The target is a bacterial cupin type-2 domain-containing protein, and the binder is a nanobody. Every structure and every verdict below is computed, not measured: a structure prediction model builds each variant, and its confidence in the interface decides how that variant ranks.

Target sequence: MKEAKVSRKVFCTQLKGSQRFLRLLGDSNKVKGLKAGLVTLKPKESMGEHKTENKEEALIILKGSAMAYFGKNHKLKIPENSFVFIPPETLHNIKNCGSKILQYVYVTAQVVFSKSR
Starting nanobody: QVQLVESGGGLVQAGGSLRLSCAASGFTISSVNSHWYRQAPGKEREWVAAIYRYDGSTHYADSVKGRFTISRDNAKNTVYLQMNSLKPEDTAVYYCNVNRLDGDYDFEEYWGQGTQVTVSS

Co-folded model of the target and the binder:
């Protein structure tokens, strides 16, 4: 918002392919605030445990369904065509517990440094 | 310079045990999620077990629960798979896999070359 260094070009990319991980939006696109990618998981696969750190994360489930684990004691089944918000500093793991491929888009945005804990 | 070297595979009779090792170099094993996968002849590679970076929690495929144990020795920079009560259907090439994913979705993944496990009836 304060800076003028953002991309001024609109672009469109079809979400195709079977790569486990495809970055769609990041530093190479001169995009300041967002990162995004496409994740494709075979049955029983997961991205592995990780944290949002200083980011907010949104997921959009395009195909299949996900099981999201938030630490050892919490899980959430997320059907196709769902939107998910994951706050900063959230340990999570997205797993395909179904029988068909799981495909989702992630979008992350950094929370500003002035946030104190 | 990252390497994963599996060892400990071999031929064993049904009901027997083997211990697989995955020695890591070029990074610290406690900084990654570690997995074992296997691939039987004519089948796709399948996930077997995991030990996670942040909480050290262990997870297993249903087909191996109660028989296999994944563990990590940070001093030796090594992940292990203890395989007990082996069955002919456990015959496969076993692969060590590690990954790290951060909040930017910067994803790093490495695979070992595999070690053969053959279980005779």
């Amino acid at each position: 918002m304060k800076e003028a260094k953002v991309s001024r070009k609109v672009f469109c990319t079809q979400l195709k392919g079977s790569q486990r991980f495809l970055r769609l939006l990041g530093d190479s696109n001169k995009v300041k605030g967002l990162k995004a990618g496409l994740v494709t998981l075979k049955p029983k696969e997961s991205m592995g445990e990780h944290k949002t750190e200083n980011k907010e994360e949104a997921l959009i489930i395009l195909k299949g369904s996900a099981m999201a684990y938030f630490g050892k004691n919490h899980k959430l089944k997320i059907p196709e065509n769902s939107f998910v918000f994951i706050p900063p500093e959230t340990l999570h793991n997205i797993k395909n517990c179904g029988s068909k491929i799981l495909q989702y888009v992630y979008v992350t945005a950094q929370v500003v440094f002035s946030k104190s804990r | 310079q990252v390497q994963l070297v599996e060892s400990g595979g071999g031929l064993v009779q049904a009901g027997g045990s083997l211990r697989l090792s995955c020695a890591a170099s070029g990074f610290t094993i406690s900084s990654v999620n570690s997995h074992w996968y296997r691939q039987a002849p004519g089948k796709e590679r399948e996930w077997v077990a995991a030990i996670y970076r942040y909480d050290g929690s262990t997870h297993y495929a249903d087909s191996v629960k109660g028989r296999f144990t994944i563990s990590r020795d940070n001093a030796k920079n090594t992940v292990y798979l203890q395989m007990n009560s082996l069955k002919p259907e456990d015959t496969a090439v076993y692969y060590c896999n590690v990954n790290r994913l951060d909040g930017d979705y910067d994803f790093e993944e490495y695979w070992g070359q595999g070690t053969q496990v053959t279980v005779s009836s």

Residues are numbered sequentially along each chain, so nanobody numbers may differ from antibody schemes. In the starting model, CDR1 and CDR2 sit over the target loop around Glu49: the side chain of binder Asn33 hydrogen-bonds to that residue's backbone, while Tyr52 and Tyr54 pack on it. CDR3 reaches from target Met47 and His50 to the strands, where Tyr105 packs on Phe21, Glu57, Tyr106 and Thr108. Binder acids pair with target bases: Asp104 with Lys35 and Lys55, Asp106 with Arg23, Glu109 with Arg20, and framework Glu44 with Lys42.

Each round changes the working design, meaning the best one so far.

### Round 1: histidine 59 to serine

This CDR2 substitution is strongly favored by the calculation, and it becomes the working design. His59 has no steady contact with the target, and Ser59 only grazes target Lys95. Tyr52 even loses its hydrogen bond to Asn93. The contacts don't account for so large a predicted gain.

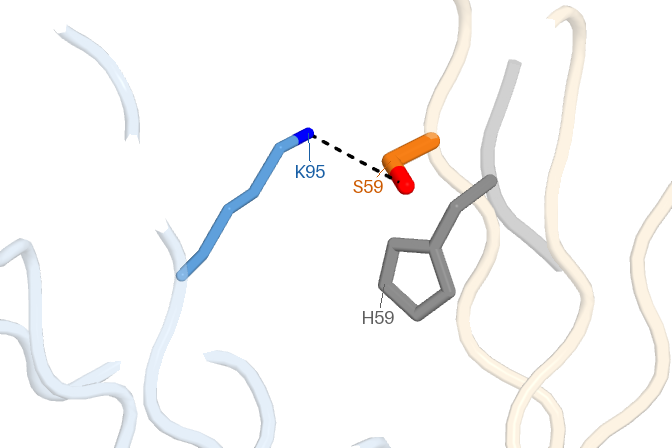
Close-up of histidine 59 to serine, with the old side chain in gray, the new one in orange and target Lys95 in blue. Throughout, dashed lines are the polar contacts of just the one model drawn; the text counts only contacts that most of the models share.

### Round 2: tyrosine 54 to histidine, with leucine 101 to asparagine

Together these are expected to reduce affinity greatly, so the working design stays. Tyr54, in CDR2, packs on target Glu49, His50, Lys51 and Leu91, and its backbone hydrogen-bonds to Glu49. Leu101, in CDR3, packs on Met47 and His50. The model finds no reliable placement for the variant, so there are no new contacts to compare. Both changes probably give up nonpolar surface, but the pair can't say which matters more.

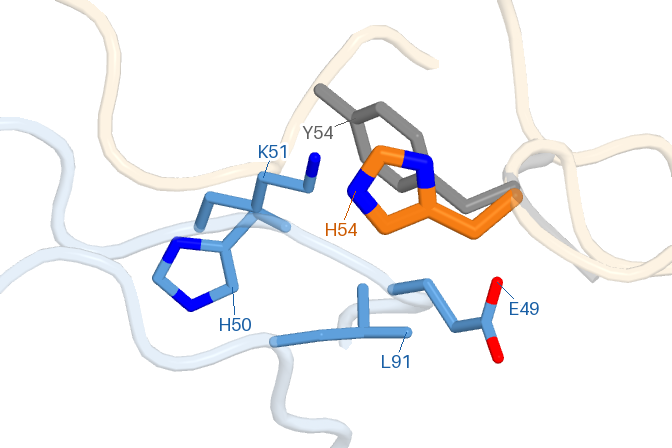
Close-up of tyrosine 54 to histidine, the variant laid onto the earlier design's pose, with target Glu49, His50, Lys51 and Leu91.

### Round 3: tyrosine 52 to lysine

The calculation strongly disfavors this one, and it is dropped. In the working design Tyr52 packs on target Gly48 and Glu49 from CDR2. Lysine might be expected to suit the acidic Glu49, yet the model can't settle on a binding arrangement. A likely reason is that lysine lacks the flat aromatic ring that covers this spot.

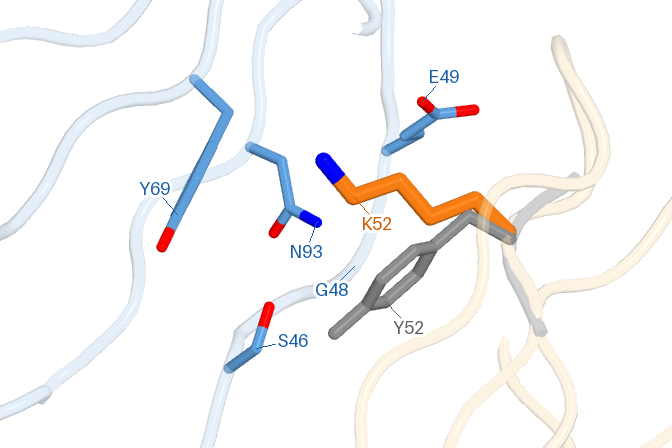
Close-up of tyrosine 52 to lysine, the variant laid onto the earlier design's pose, with target Ser46, Gly48, Glu49, Tyr69 and Asn93.

### Round 4: asparagine 33 to serine

Expected to be a much weaker binder, this variant is not kept. Asn33, in CDR1, packs on target Gly48, and its side chain hydrogen-bonds to the backbone of Glu49. With serine the predicted pose is no longer trustworthy. Serine is also polar but shorter, so it may not reach the same partner.

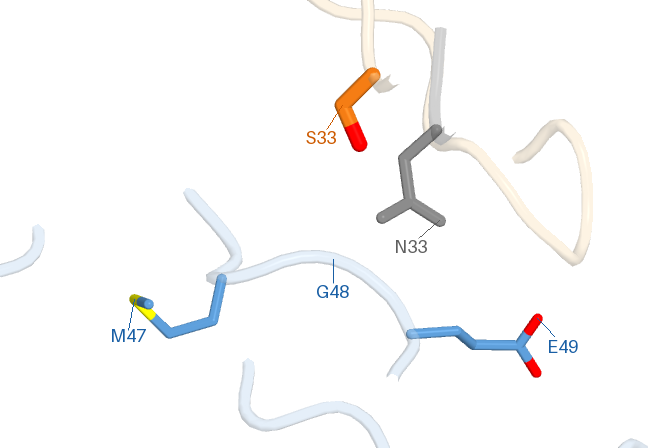
Close-up of asparagine 33 to serine, with target Met47, Gly48 and Glu49.

### Round 5: serine 57 to alanine, with asparagine 99 to proline

This pair is expected to reduce affinity sharply, and the working design is unchanged. The old contacts are slight: Ser57 in CDR2 brushes target Glu49 and Lys72, and Asn99 in CDR3 brushes Arg20 and Met47. The variant has no dependable pose. Proline restricts the backbone, which may disturb CDR3, but the two changes aren't separated.

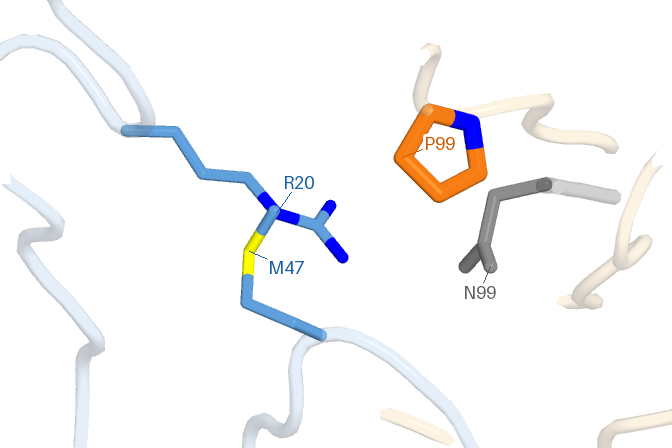
Close-up of asparagine 99 to proline, with target Arg20 and Met47.

### Round 6: aspartate 55 to threonine

Here the calculation favors the substitution, which is carried forward. Asp55 in CDR2 hydrogen-bonds through its backbone to target Glu49, but its negative side chain sits close to that residue's own negative charge. Thr55 keeps the backbone bond, adds a side-chain hydrogen bond to Glu49, and packs on Glu49, Gly71 and Lys72. Tyr52 also gains a hydrogen bond to Ser46. Removing the like-charge clash is a plausible reason for the gain.

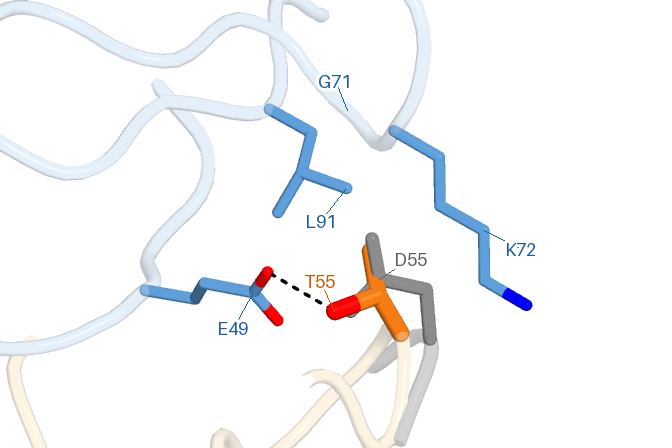
Close-up of aspartate 55 to threonine, with target Glu49, Gly71, Lys72 and Leu91.

### Round 7: phenylalanine 107 to valine

Predicted affinity hardly moves, and the working design stays. Phe107, in CDR3, packs on target Phe21 and Met47; the smaller valine keeps only Phe21. Tyr105 now packs on Met47, which may compensate, although framework Tyr37 loses its hydrogen bond to Glu45.

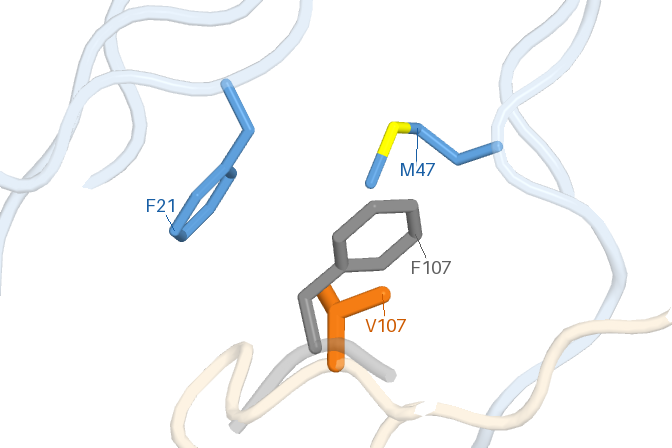
Close-up of phenylalanine 107 to valine, with target Phe21 and Met47.

### Round 8: tyrosine 105 to histidine

The calculation sees no real difference, so this is not adopted. That is surprising, because Tyr105 packs on target Phe21, His50, Glu57, Tyr106 and Thr108 and hydrogen-bonds to Arg23 and Glu57, whereas His105 merely grazes Asp27 and Lys35. The whole pose shifts, however. Asn33 now packs on Glu49, framework Trp47 packs on Glu45, and His35 hydrogen-bonds to the backbone of Met47. These new contacts may offset the loss.

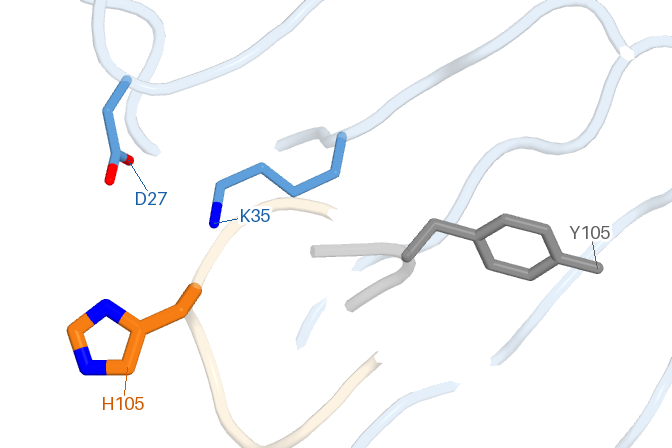
Close-up of tyrosine 105 to histidine, the old binder laid onto the new pose, with target Asp27 and Lys35.

### Round 9: leucine 101 to threonine, with glycine 103 to leucine

Taken together, these CDR3 changes are expected to leave affinity about level, and they are set aside. Leu101 packs on target Met47 and His50; Thr101 instead hydrogen-bonds to His50. Gly103 makes backbone hydrogen bonds to Lys51 and Glu53, while Leu103 packs on Glu53. Polar contact replaces nonpolar at one position and the reverse happens at the other, so the two effects may cancel, though the pair can't prove it.

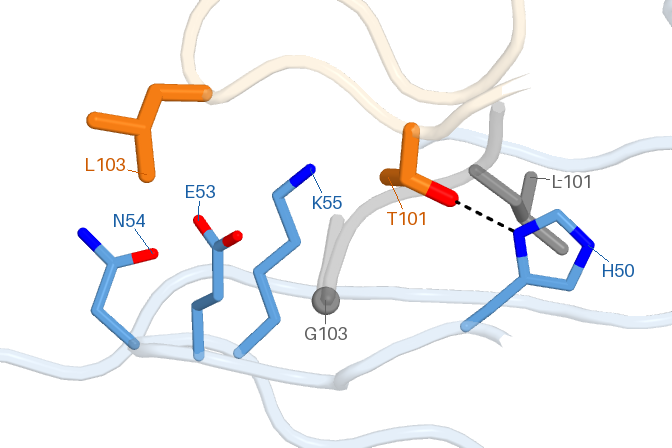
Close-up of leucine 101 to threonine and glycine 103 to leucine, the old binder laid onto the new pose, with target His50, Glu53, Asn54 and Lys55.

### Round 10: arginine 53 to lysine

This substitution is predicted to be neutral, and the working design stands. Arg53 in CDR2 lightly touches target Glu49, and Lys53 does the same. Positive charge is retained beside an acid, which fits the flat result.

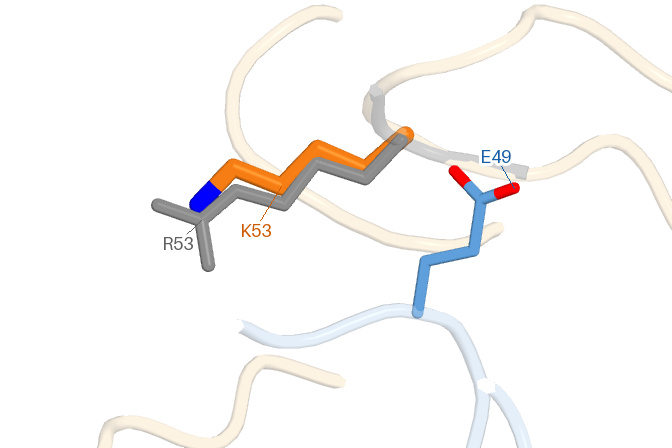
Close-up of arginine 53 to lysine, with target Glu49.

### Round 11: tyrosine 52 to arginine

Expected to be a weaker binder, the arginine variant is rejected. Tyr52 hydrogen-bonds to target Ser46 and packs on Gly48 and Glu49. Arg52 still packs on Glu49 and adds Tyr69, but loses Ser46 and Gly48. As with lysine in round 3, a positive charge near Glu49 doesn't seem to replace the tyrosine.

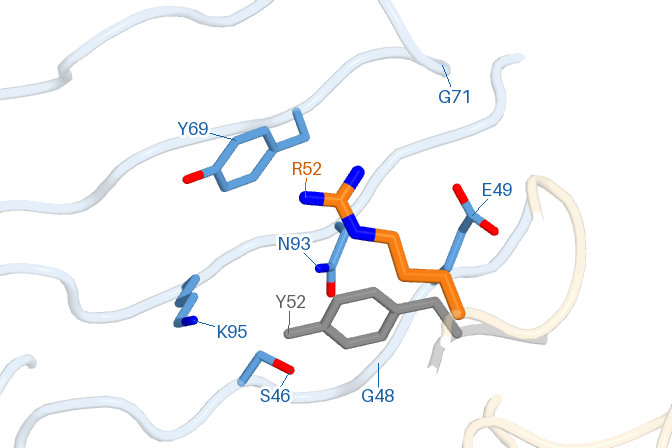
Close-up of tyrosine 52 to arginine, with target Ser46, Gly48, Glu49, Tyr69, Gly71, Asn93 and Lys95.

### Round 12: aspartate 104 to glycine

By the calculation this is a draw, and it isn't carried forward. Asp104 in CDR3 forms salt bridges with target Lys35 and Lys55, and glycine has no side chain to do so. Gly104 makes a backbone hydrogen bond to Lys35, and Phe107 gains one to Arg23. Those may make up part of the difference, but the contacts alone don't explain why losing two salt bridges costs so little.

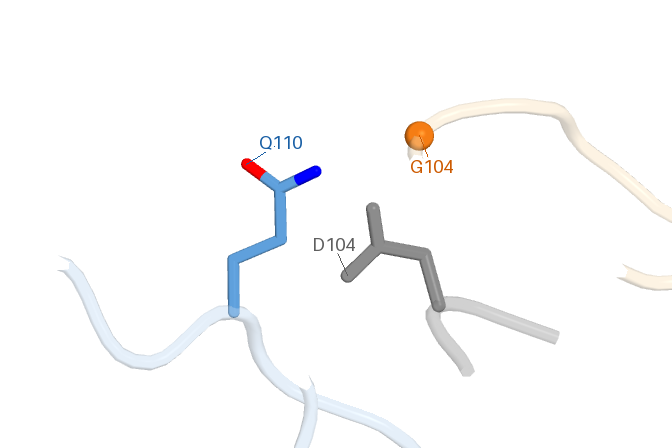
Close-up of aspartate 104 to glycine, the old binder laid onto the new pose, with target Gln110.

### Round 13: asparagine 33 to serine, again

Retested now that Thr55 is in place, this substitution is again strongly disfavored and dropped. This time there is a pose to read: Ser33 only skims target Gly48 and Glu49, without asparagine's hydrogen bond to the Glu49 backbone. That supports the idea that serine is too short here.

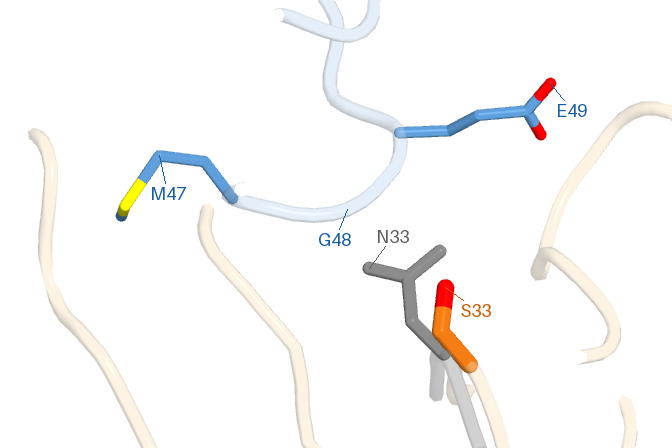
Close-up of asparagine 33 to serine, with target Met47, Gly48 and Glu49.

### Round 14: tyrosine 54 to threonine

Threonine is expected to reduce affinity, and the working design remains. The backbone hydrogen bond to target Glu49 survives, but the side chain now packs only on Leu91, no longer on Glu49, His50 and Lys51. The smaller, nonaromatic side chain probably covers too little surface.

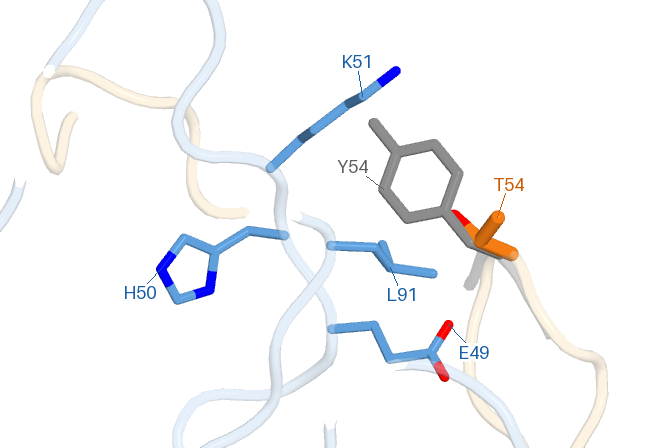
Close-up of tyrosine 54 to threonine, with target Glu49, His50, Lys51 and Leu91.

### Round 15: threonine 55 to glycine, with tyrosine 105 to arginine

The calculation disfavors this pair, which is not kept. Gly55 has no steady contact, so the Thr55 bonds to target Glu49 disappear. Arg105 barely meets Lys55, a residue of like charge, and the pose shifts. Either change could contribute, and the pair doesn't divide the blame.

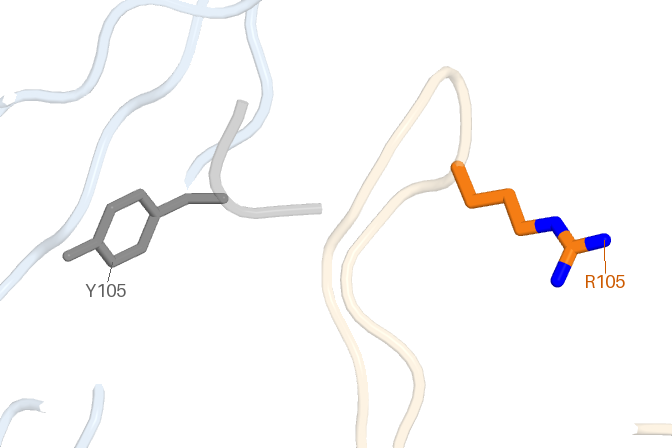
Close-up of tyrosine 105 to arginine, the old binder laid onto the new pose, with no target residue close enough to be drawn.

### Round 16: tyrosine 54 to arginine, with glutamate 109 to tryptophan

This combination is expected to be a far weaker binder, and it is discarded. It removes Tyr54's packing and the salt bridge between Glu109 and target Arg20. No credible pose results, so the shares can't be assigned.

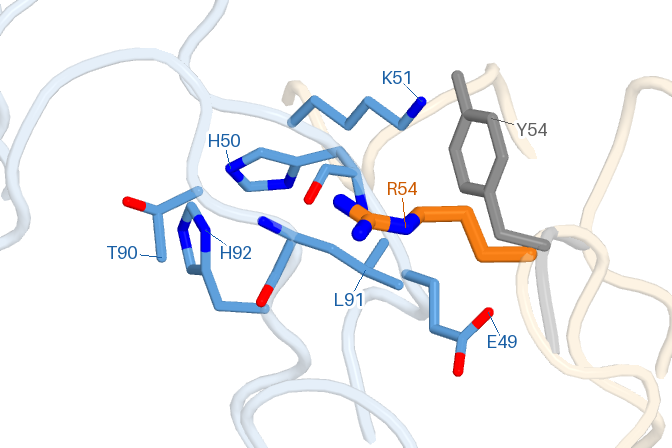
Close-up of tyrosine 54 to arginine, the variant laid onto the earlier design's pose, with target Glu49, His50, Lys51, Thr90, Leu91 and His92.

### Round 17: histidine 35 to tryptophan, with leucine 101 to isoleucine

These two are expected to enhance affinity, and both are carried forward. His35, in CDR1, barely reaches target Ser46; Trp35 hydrogen-bonds to it and packs on Met47 and Gly48. Ile101 keeps leucine's packing on Met47 and His50. The new contacts point towards the larger aromatic at 35, but the substitutions aren't tested apart.

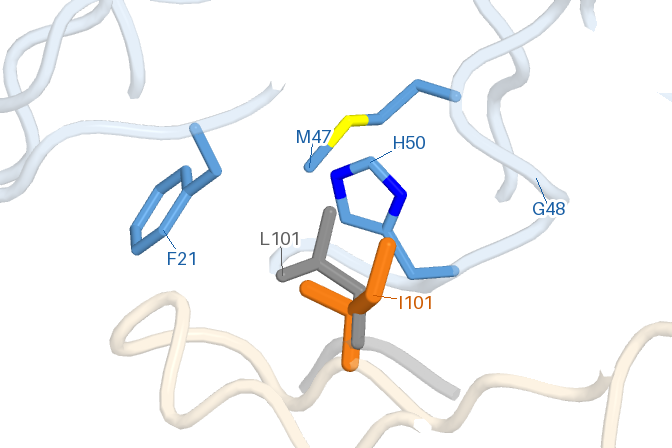
Close-up of leucine 101 to isoleucine, with target Phe21, Met47, Gly48 and His50.

### The best design and what this target wants

The overall best is the round 17 design, with Trp35, Thr55, Ser59 and Ile101. It is predicted to bind far more strongly than the start.

Final nanobody: QVQLVESGGGLVQAGGSLRLSCAASGFTISSVNSWWYRQAPGKEREWVAAIYRYTGSTSYADSVKGRFTISRDNAKNTVYLQMNSLKPEDTAVYYCNVNRIDGDYDFEEYWGQGTQVTVSS

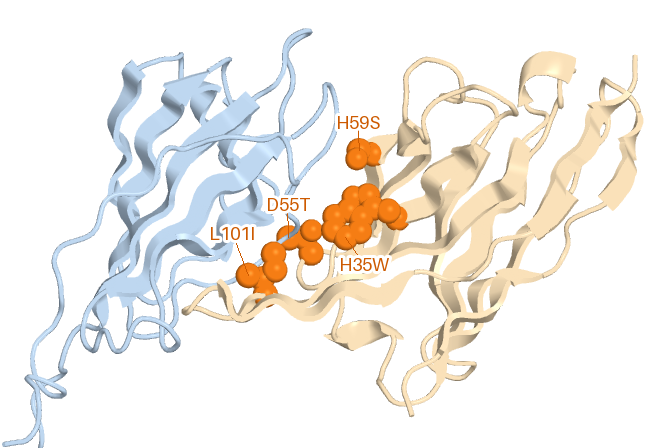
The whole final complex, target in pale blue and binder in pale orange, with the side chains that differ from the start as orange spheres.

The predictions favor building around the target loop from Ser46 to Lys51. Keep asparagine at 33, since serine fares badly twice. Keep tyrosine at 52, where lysine and arginine both lose despite the nearby acid. Keep it at 54 too: threonine alone is worse, while histidine and arginine fail only in pairs. At 55, a small, polar, uncharged threonine beats aspartate beside Glu49; glycine is tested only in a losing pair. Serine is favored over histidine at 59, for reasons the contacts leave open.

Tryptophan at 35 looks promising against Ser46, Met47 and Gly48, though it arrives together with Ile101. Position 101 accepts leucine or isoleucine, and threonine is tolerated alongside Leu103.

CDR3 is more forgiving than its contacts suggest. Valine at 107, histidine at 105 and glycine at 104 are each roughly neutral, as is lysine at 53. Acids still make sense facing Arg23, Lys35 and Lys55, but the Asp104 salt bridges don't appear essential. Avoid adding negative charge beside Glu49, or trading the CDR2 tyrosines for smaller or charged side chains. Be wary of proline at 99 and tryptophan at 109, remembering that each is tested only within a losing pair.